The target is a VOC domain-containing protein from the Terrabacteria group.

Target sequence: MSVMTVPAINSVAWFEFGTNQPEKVKEFYGELFDWKYVLNTNTPGVTYHSVMTPGAQQPAGGVWDSEGGFPDYAVFYVVVQDVAATVARAERLGAEVLMAPVSDSAGFTFARLRDTAGNHFGVFSAPAR

Starting antibody Fv: VH: EVQLVQSGAEVKKPGESLKISCKGSGYTFTAFSLGWVRQMPGKGLEWMGLIFPRKSRTEYSPSFQGQVTISADKSITTAYLQWSSLKASDTAMYYCARAGGSDDDDGPSWGQGTLVTVSS VL: DIVMTQTPLSSPVTLGQPASISCRSSQSPKSMFSPTLRSWLQQRPGQPPRLLIYEISSRASGVPDRFSGSGAGTDFTLKISRVEAEDVGVYYCMQTTHRSSTFGGGTKVEIK

This is the structural model for those sequences.
Amino acid sequence: MSVMTVPAINSVAWFEFGTNQPEKVKEFYGELFDWKYVLNTNTPGVTYHSVMTPGAQQPAGGVWDSEGGFPDYAVFYVVVQDVAATVARAERLGAEVLMAPVSDSAGFTFARLRDTAGNHFGVFSAPAR
Amino acid sequence: EVQLVQSGAEVKKPGESLKISCKGSGYTFTAFSLGWVRQMPGKGLEWMGLIFPRKSRTEYSPSFQGQVTISADKSITTAYLQWSSLKASDTAMYYCARAGGSDDDDGPSWGQGTLVTVSS
Amino acid sequence: DIVMTQTPLSSPVTLGQPASISCRSSQSPKSMFSPTLRSWLQQRPGQPPRLLIYEISSRASGVPDRFSGSGAGTDFTLKISRVEAEDVGVYYCMQTTHRSSTFGGGTKVEIK
Repeated sequence: MSVMTVPAINSVAWFEFGTNQPEKVKEFYGELFDWKYVLNTNTPGVTYHSVMTPGAQQPAGGVWDSEGGFPDYAVFYVVVQDVAATVARAERLGAEVLMAPVSDSAGFTFARLRDTAGNHFGVFSAPAR
Repeated sequence: EVQLVQSGAEVKKPGESLKISCKGSGYTFTAFSLGWVRQMPGKGLEWMGLIFPRKSRTEYSPSFQGQVTISADKSITTAYLQWSSLKASDTAMYYCARAGGSDDDDGPSWGQGTLVTVSS
Repeated sequence: DIVMTQTPLSSPVTLGQPASISCRSSQSPKSMFSPTLRSWLQQRPGQPPRLLIYEISSRASGVPDRFSGSGAGTDFTLKISRVEAEDVGVYYCMQTTHRSSTFGGGTKVEIK
């Protein structure tokens, strides 16, 4: 019987910077914490680096170059089973939806919210399987 | 304090060229997109396009593609809106606006406007 | 292009009474790299536009608390709880991506 490592549902599973100064962000955290970065080349016109923290076997987060067209942010993402259901429940608890559920081509679904104290965070679900 | 200061009003004839300016201060100029907005007399706001100075990347609204040129000079923190040949229909107020910032109370900041009058 | 449908076009209001302005975008986000920022602008007579509300519900500095924003998805709303004389002007909704912006058609608020 194999042991699998999966993200626990309702745990923090990703972080992300959105920034108009991605080189400064990468330099700062790279020098402070020895983080390393891998450029993602998946989408023309989008510059995104995955973050490799020390000892990690997979990326822990990302840095999106917003190109100054969007406010800076640093957010955590919670992995959930059903993003749409989580967003609906969050709204009933008083959260504000900043980005409605959207899926990528790989089947990941994302949303971004503001909690009842005004903090920006995200949720996502992995593809079915 | 973020400020966007635009060049003064212009009175021109059809067919003349014109370049108006927007000087940014109080923020890192290369870190923010800067957009241009037209407001024709008595009308609403129209998005013309933007420049991202760090990459010199411009984007134009389809209605303004090929009609104007947006550029910037990073060394003097100044963006430009330019016509090669003005038309009477270019008579309007033109605003610059810094897009995308929200730190320090601060979604977009707006310049004071530049009135351009094009008449025979 | 994105269409921003703003209603009403004109809102005559008695001093001290509430006003409510709605905006609907024709487009939702298509990926996590195309997020949108929803804002409200005020343009007083003879003045440039100024930011009132950003990120759906956050008030810009110096904006009185009688202004509030709300919304989700493609819909968002500006409310003025008690209209004052200095609130006369045109209000625009705005949707911004990192590539472009779009304005609503404007709502003229005036005292009747």

The site centres on target residues 64 to 73, where acidic D65 and E67 lie between aromatic W64 and F70, and extends onto neighbouring strands and loops. Binder residues carry H: (heavy) or L: (light), and target residues have no prefix. Numbering is sequential along each chain. All structures and outcomes come from computation, with none measured experimentally.

## Round 1: H:F32T

H:F32, in CDR-H1, only grazes N20 and G68. Threonine is predicted to be tolerated, without gain, so the start remains the working design. H:T32 brushes E67 and G68, suggesting that the ring contributes little.

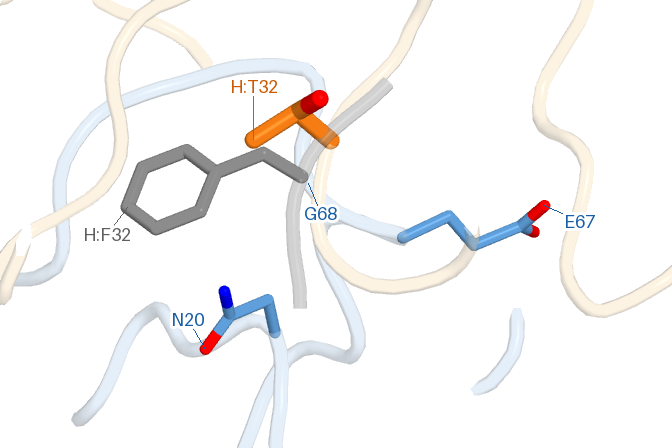
H:F32T near N20, E67 and G68, with the old side chain gray, the new one orange and target residues blue. Only one of the repeated predictions is pictured each time, with dashes for its possible hydrogen bonds; some don't hold up in repeat predictions, and the text doesn't count them.

## Round 2: H:S33A

H:S33 makes a backbone-to-backbone hydrogen bond with G68. Alanine is expected to enhance affinity and enters the working design. The bond persists, since it needs no hydroxyl, but the contacts do not explain the gain.

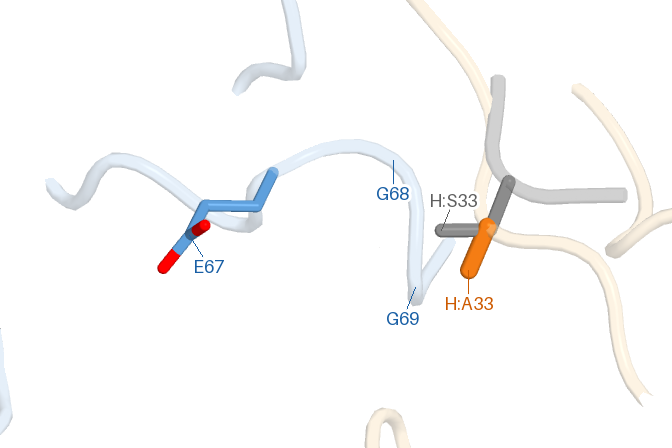
H:S33A beside E67, G68 and G69.

## Round 3: L:E55Y

L:E55, in CDR-L2, forms a salt bridge with R114. The swap scores level with the working design and is not kept. Tyrosine only skims F70, P71 and R114, so the bridge appears dispensable.

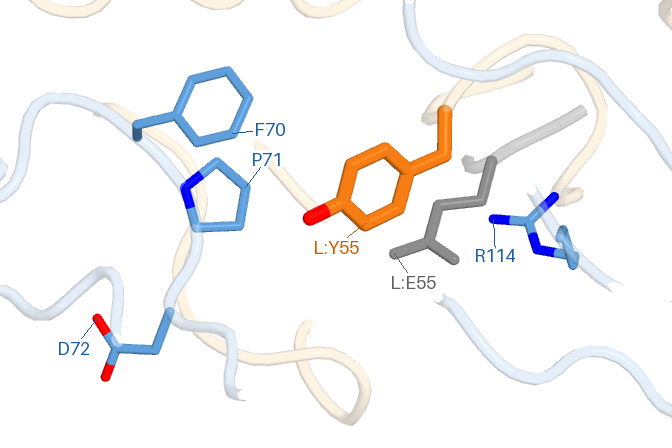
L:E55Y with F70, P71, D72 and R114.

## Round 4: H:G100Q

H:G100, in CDR-H3, makes faint contact with F70 and P71. Glutamine is predicted to be advantageous and is carried forward. It rests against P71, while L:S34 gains contact with F70. The added side chain probably fills space that glycine leaves empty.

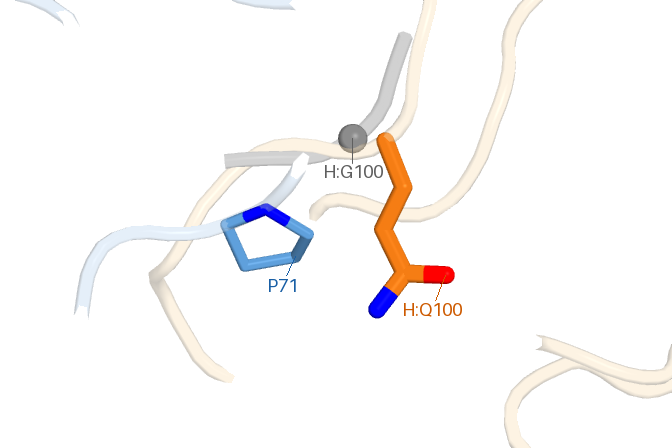
H:G100Q next to P71.

## Round 5: L:F33G

L:F33, in CDR-L1, nestles against V46, Y48 and W64, and its backbone hydrogen-bonds to R112. The variant is expected to be a weaker binder and is dropped. Glycine merely brushes M99 and V102, and both neighbouring binder residues lose packing. The ring likely anchors the loop in a hydrophobic patch.

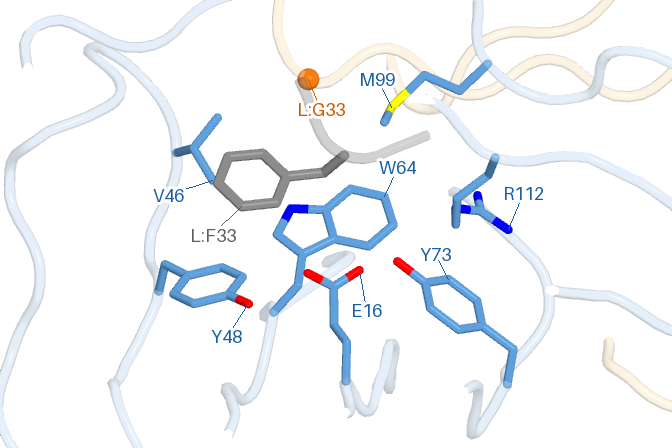
L:F33G among target residues including V46, Y48, W64 and R112.

## Round 6: H:A31R + L:H98Y

H:A31 hydrogen-bonds through its backbone to N20, while L:H98, in CDR-L3, lies against W64 and G69. The pair scores above the working design, and both swaps are kept. Arginine retains the backbone bond and adds packing and a hydrogen bond with Q21, despite the nearby positive charge of K24. Tyrosine covers the same residues as histidine. This round alone cannot divide the credit.

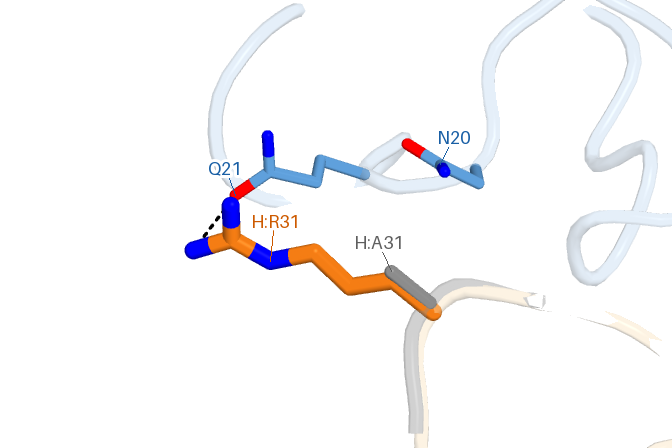
H:A31R with N20 and Q21.

## Round 7: L:Y98H

This swap restores histidine where L:Y98 meets W64 and G69. It is predicted to be neutral, and tyrosine stays. Histidine keeps both contacts, although L:S34 loses its packing against W64. The previous gain therefore probably comes mainly from H:R31, whose long polar side chain reaches Q21.

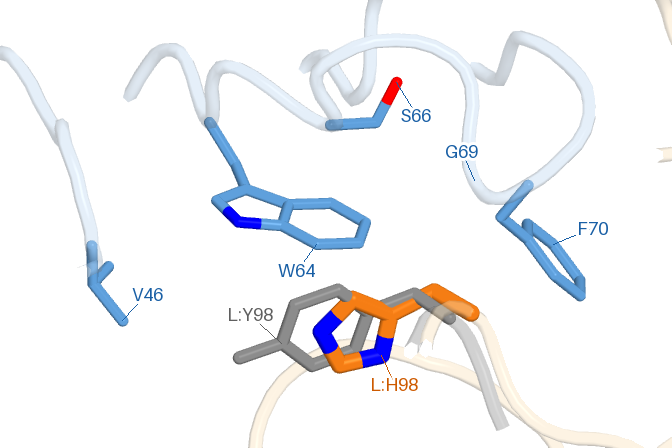
L:Y98H near W64, G69 and F70.

## Round 8: H:R57L + L:S31K

H:R57, in CDR-H2, forms a salt bridge with E67, and L:S31 lightly touches M99 and V102. Together the swaps are expected to reduce affinity, and neither is kept. Leucine only grazes E67, and lysine V102. The hydrogen bonds from H:K55 to T47 and L:F33 to Y73 also disappear. Losing the charge pair is a plausible cause, but so is disturbing CDR-L1.

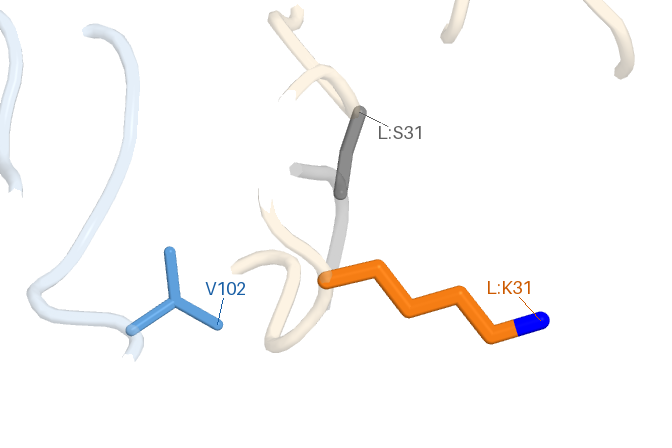
L:S31K beside V102.

## Round 9: L:M32W

L:M32 lies along V102, S103 and D104. Tryptophan is predicted to be tolerated but brings no advantage, so methionine stays. The ring contacts P44 instead, perhaps trading one patch for another of similar value.

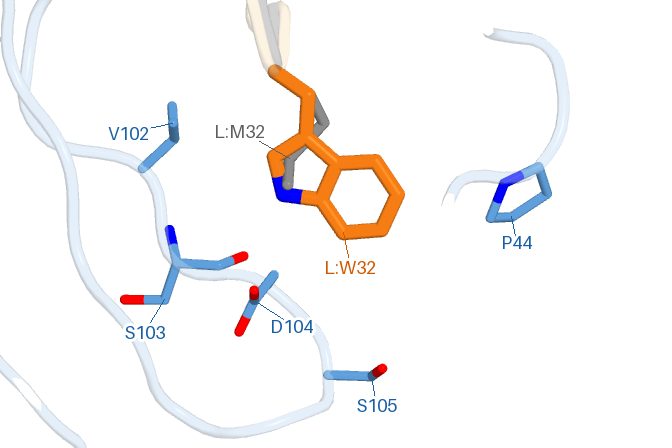
L:M32W with P44 and V102 through S105.

## Round 10: H:R57Y + L:S34F

H:R57 pairs with E67, while L:S34 sits against W64 and F70. The variant scores below the working design and is set aside. Tyrosine finds no stable contact, though H:K55 picks up a bridge to E67. L:F34 takes over V46 and W64 from L:F33, suggesting that the adjacent rings compete for one patch. Either swap could be responsible.

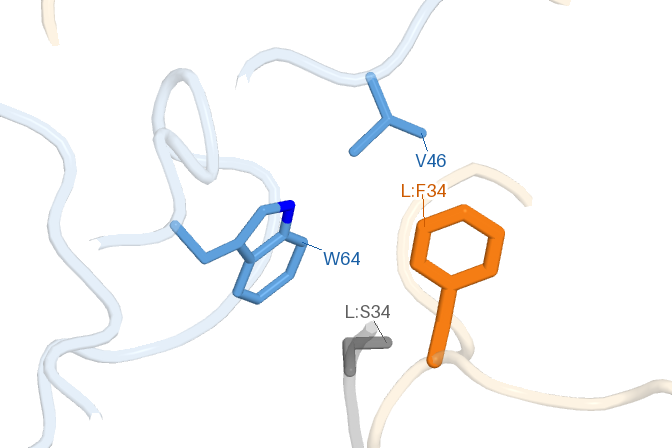
L:S34F near V46 and W64, with the old binder laid onto the new pose.

## Round 11: H:F32Y

H:F32 is in marginal contact with N20, E67 and G68. Predicted affinity is essentially unchanged, and phenylalanine remains. Tyrosine touches the same residues just as lightly. As with threonine, this suggests a peripheral side chain.

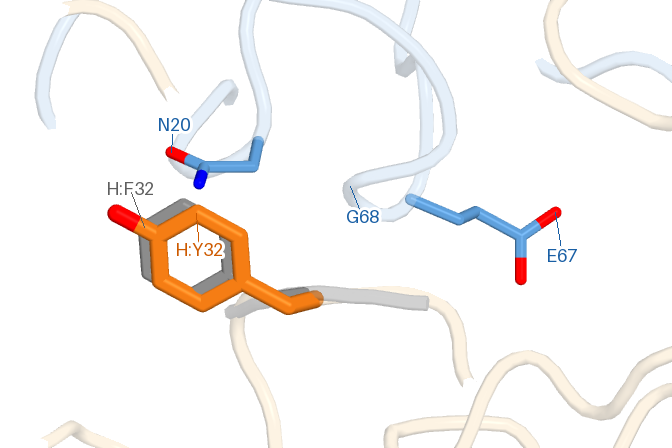
H:F32Y beside N20, E67 and G68.

## Round 12: H:G101P

H:G101, in CDR-H3, just reaches P71. Proline is predicted to be damaging and is rejected. Its own contact is equally faint, but H:S102 loses its hydrogen bond to the D72 backbone, and H:Q100 replaces H:A99 against G69. Proline restricts backbone angles and probably reshapes the loop.

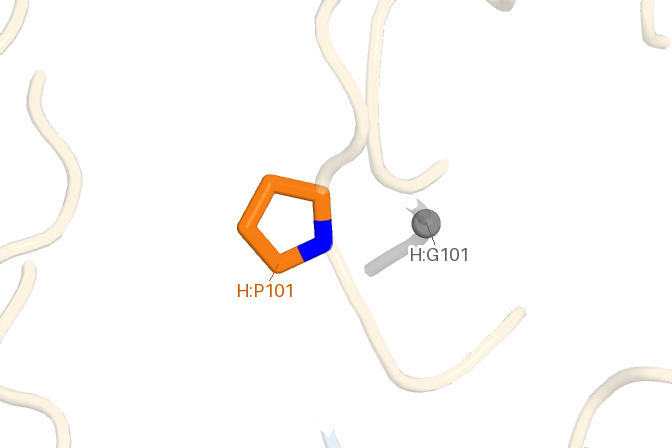
H:G101P, with the old binder laid onto the new pose and no target residue close enough to draw.

## Round 13: L:M32L

L:M32 contacts the strand from V102 to D104. Leucine scores on a par with the working design and is not adopted. It retains V102 and D104, and together with tryptophan it suggests that this position accepts varied hydrophobic shapes.

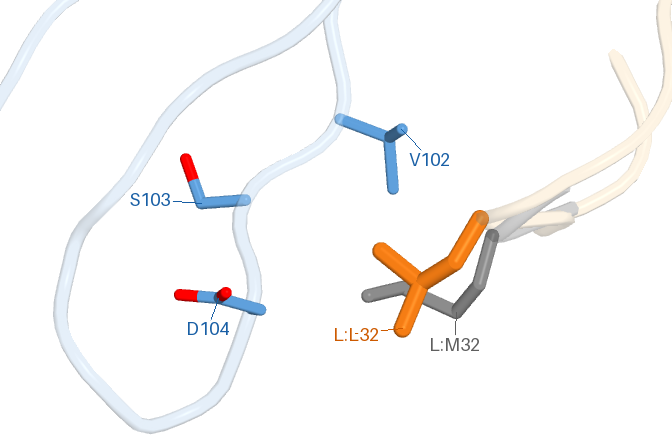
L:M32L alongside V102, S103 and D104.

## Round 14: H:R54A + L:P35F

H:R54, in CDR-H2, forms a salt bridge with D65, and L:P35 fits against the target's F70, L98 and R112. A weaker binder is expected, so both swaps are discarded. Alanine has no lasting contact. Phenylalanine spreads over W64, F70, Y73, M99 and R112, but the bonds from H:K55 to T47 and L:F33 to Y73 are lost. Broader packing apparently cannot offset the missing bridge, the loss of proline's rigidity, or both.

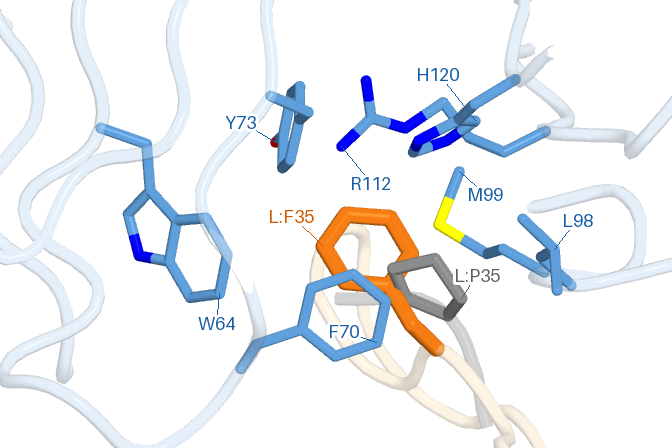
L:P35F among target residues including W64, F70, Y73, M99 and R112.

## Round 15: L:S34T

L:S34 rests on W64 and F70. Threonine is predicted to be tolerated without benefit, and serine stays. Both contacts survive, so there seems to be room for an extra methyl group.

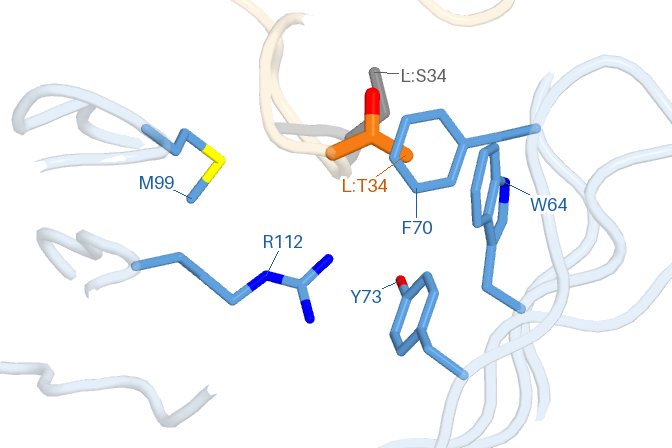
L:S34T near W64, F70 and Y73.

## Round 16: H:R54Y + L:L37V

H:R54 pairs with D65, and L:L37, in CDR-L1, leans on F70. The variant scores far below the working design and is rejected. No reliable pose emerges, so contacts cannot explain the result. Tyrosine lacks the positive charge and valine has a shorter reach, which might weaken the hold of both chains at once.

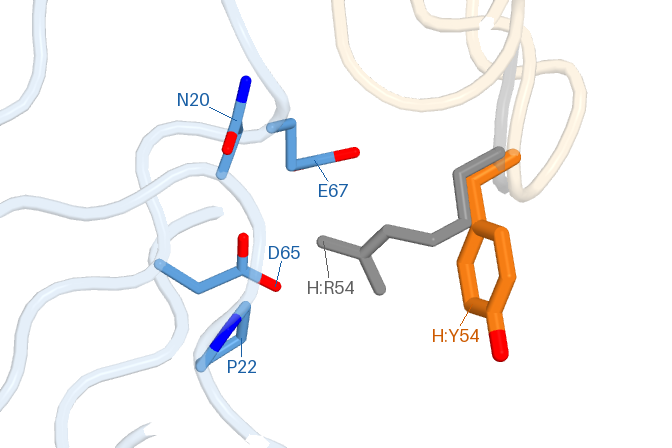
H:R54Y near N20, P22, D65 and E67, with the variant laid onto the earlier design's pose.

## Round 17: H:F52Y + H:R54K

In CDR-H2, H:F52 lies against E67 and H:R54 bridges to D65. The pair is expected to reduce affinity and is not kept. Tyrosine preserves the E67 contact, but lysine pairs with E23 instead, and H:K55 also loses its bridge to D65. Positive charge alone may be insufficient without arginine's geometry, although the tyrosine could share the blame.

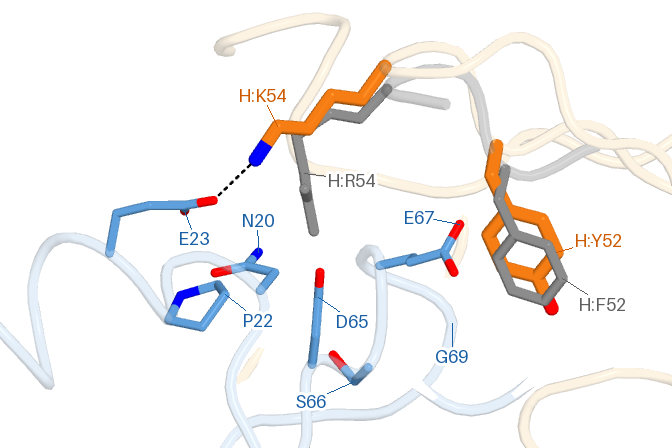
H:F52Y + H:R54K with target residues including E23, D65 and E67.

## What the target wants

The best design carries H:A31R + H:S33A + H:G100Q + L:H98Y. It scores far above the start, and its interface is predicted with moderate confidence.

Final sequence: VH: EVQLVQSGAEVKKPGESLKISCKGSGYTFTRFALGWVRQMPGKGLEWMGLIFPRKSRTEYSPSFQGQVTISADKSITTAYLQWSSLKASDTAMYYCARAQGSDDDDGPSWGQGTLVTVSS VL: DIVMTQTPLSSPVTLGQPASISCRSSQSPKSMFSPTLRSWLQQRPGQPPRLLIYEISSRASGVPDRFSGSGAGTDFTLKISRVEAEDVGVYYCMQTTYRSSTFGGGTKVEIK

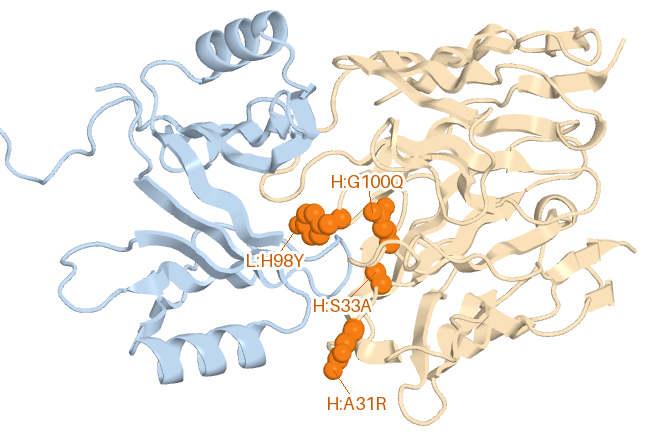
The final complex, with the target pale blue, the binder pale orange and side chains that differ from the start as orange spheres.

The predictions favor an aromatic anchor at L:33 against V46, Y48 and W64, with a small neighbour at L:34 and with L:P35 and L:L37 covering F70. Opposite acidic D65 and E67, they favor keeping H:R54, H:K55 and H:R57. Every variant replacing either arginine scores lower, though always alongside a second swap.

The predicted gains lie with alanine at H:33, glutamine at H:100 against P71, and probably arginine at H:31 reaching Q21. H:32, L:32, L:55 and L:98 accept the alternatives tried. The predictions argue against removing the L:F33 ring or placing proline at H:101 and, less certainly, against bulky rings at L:34 or L:35 and giving up the CDR-H2 arginines.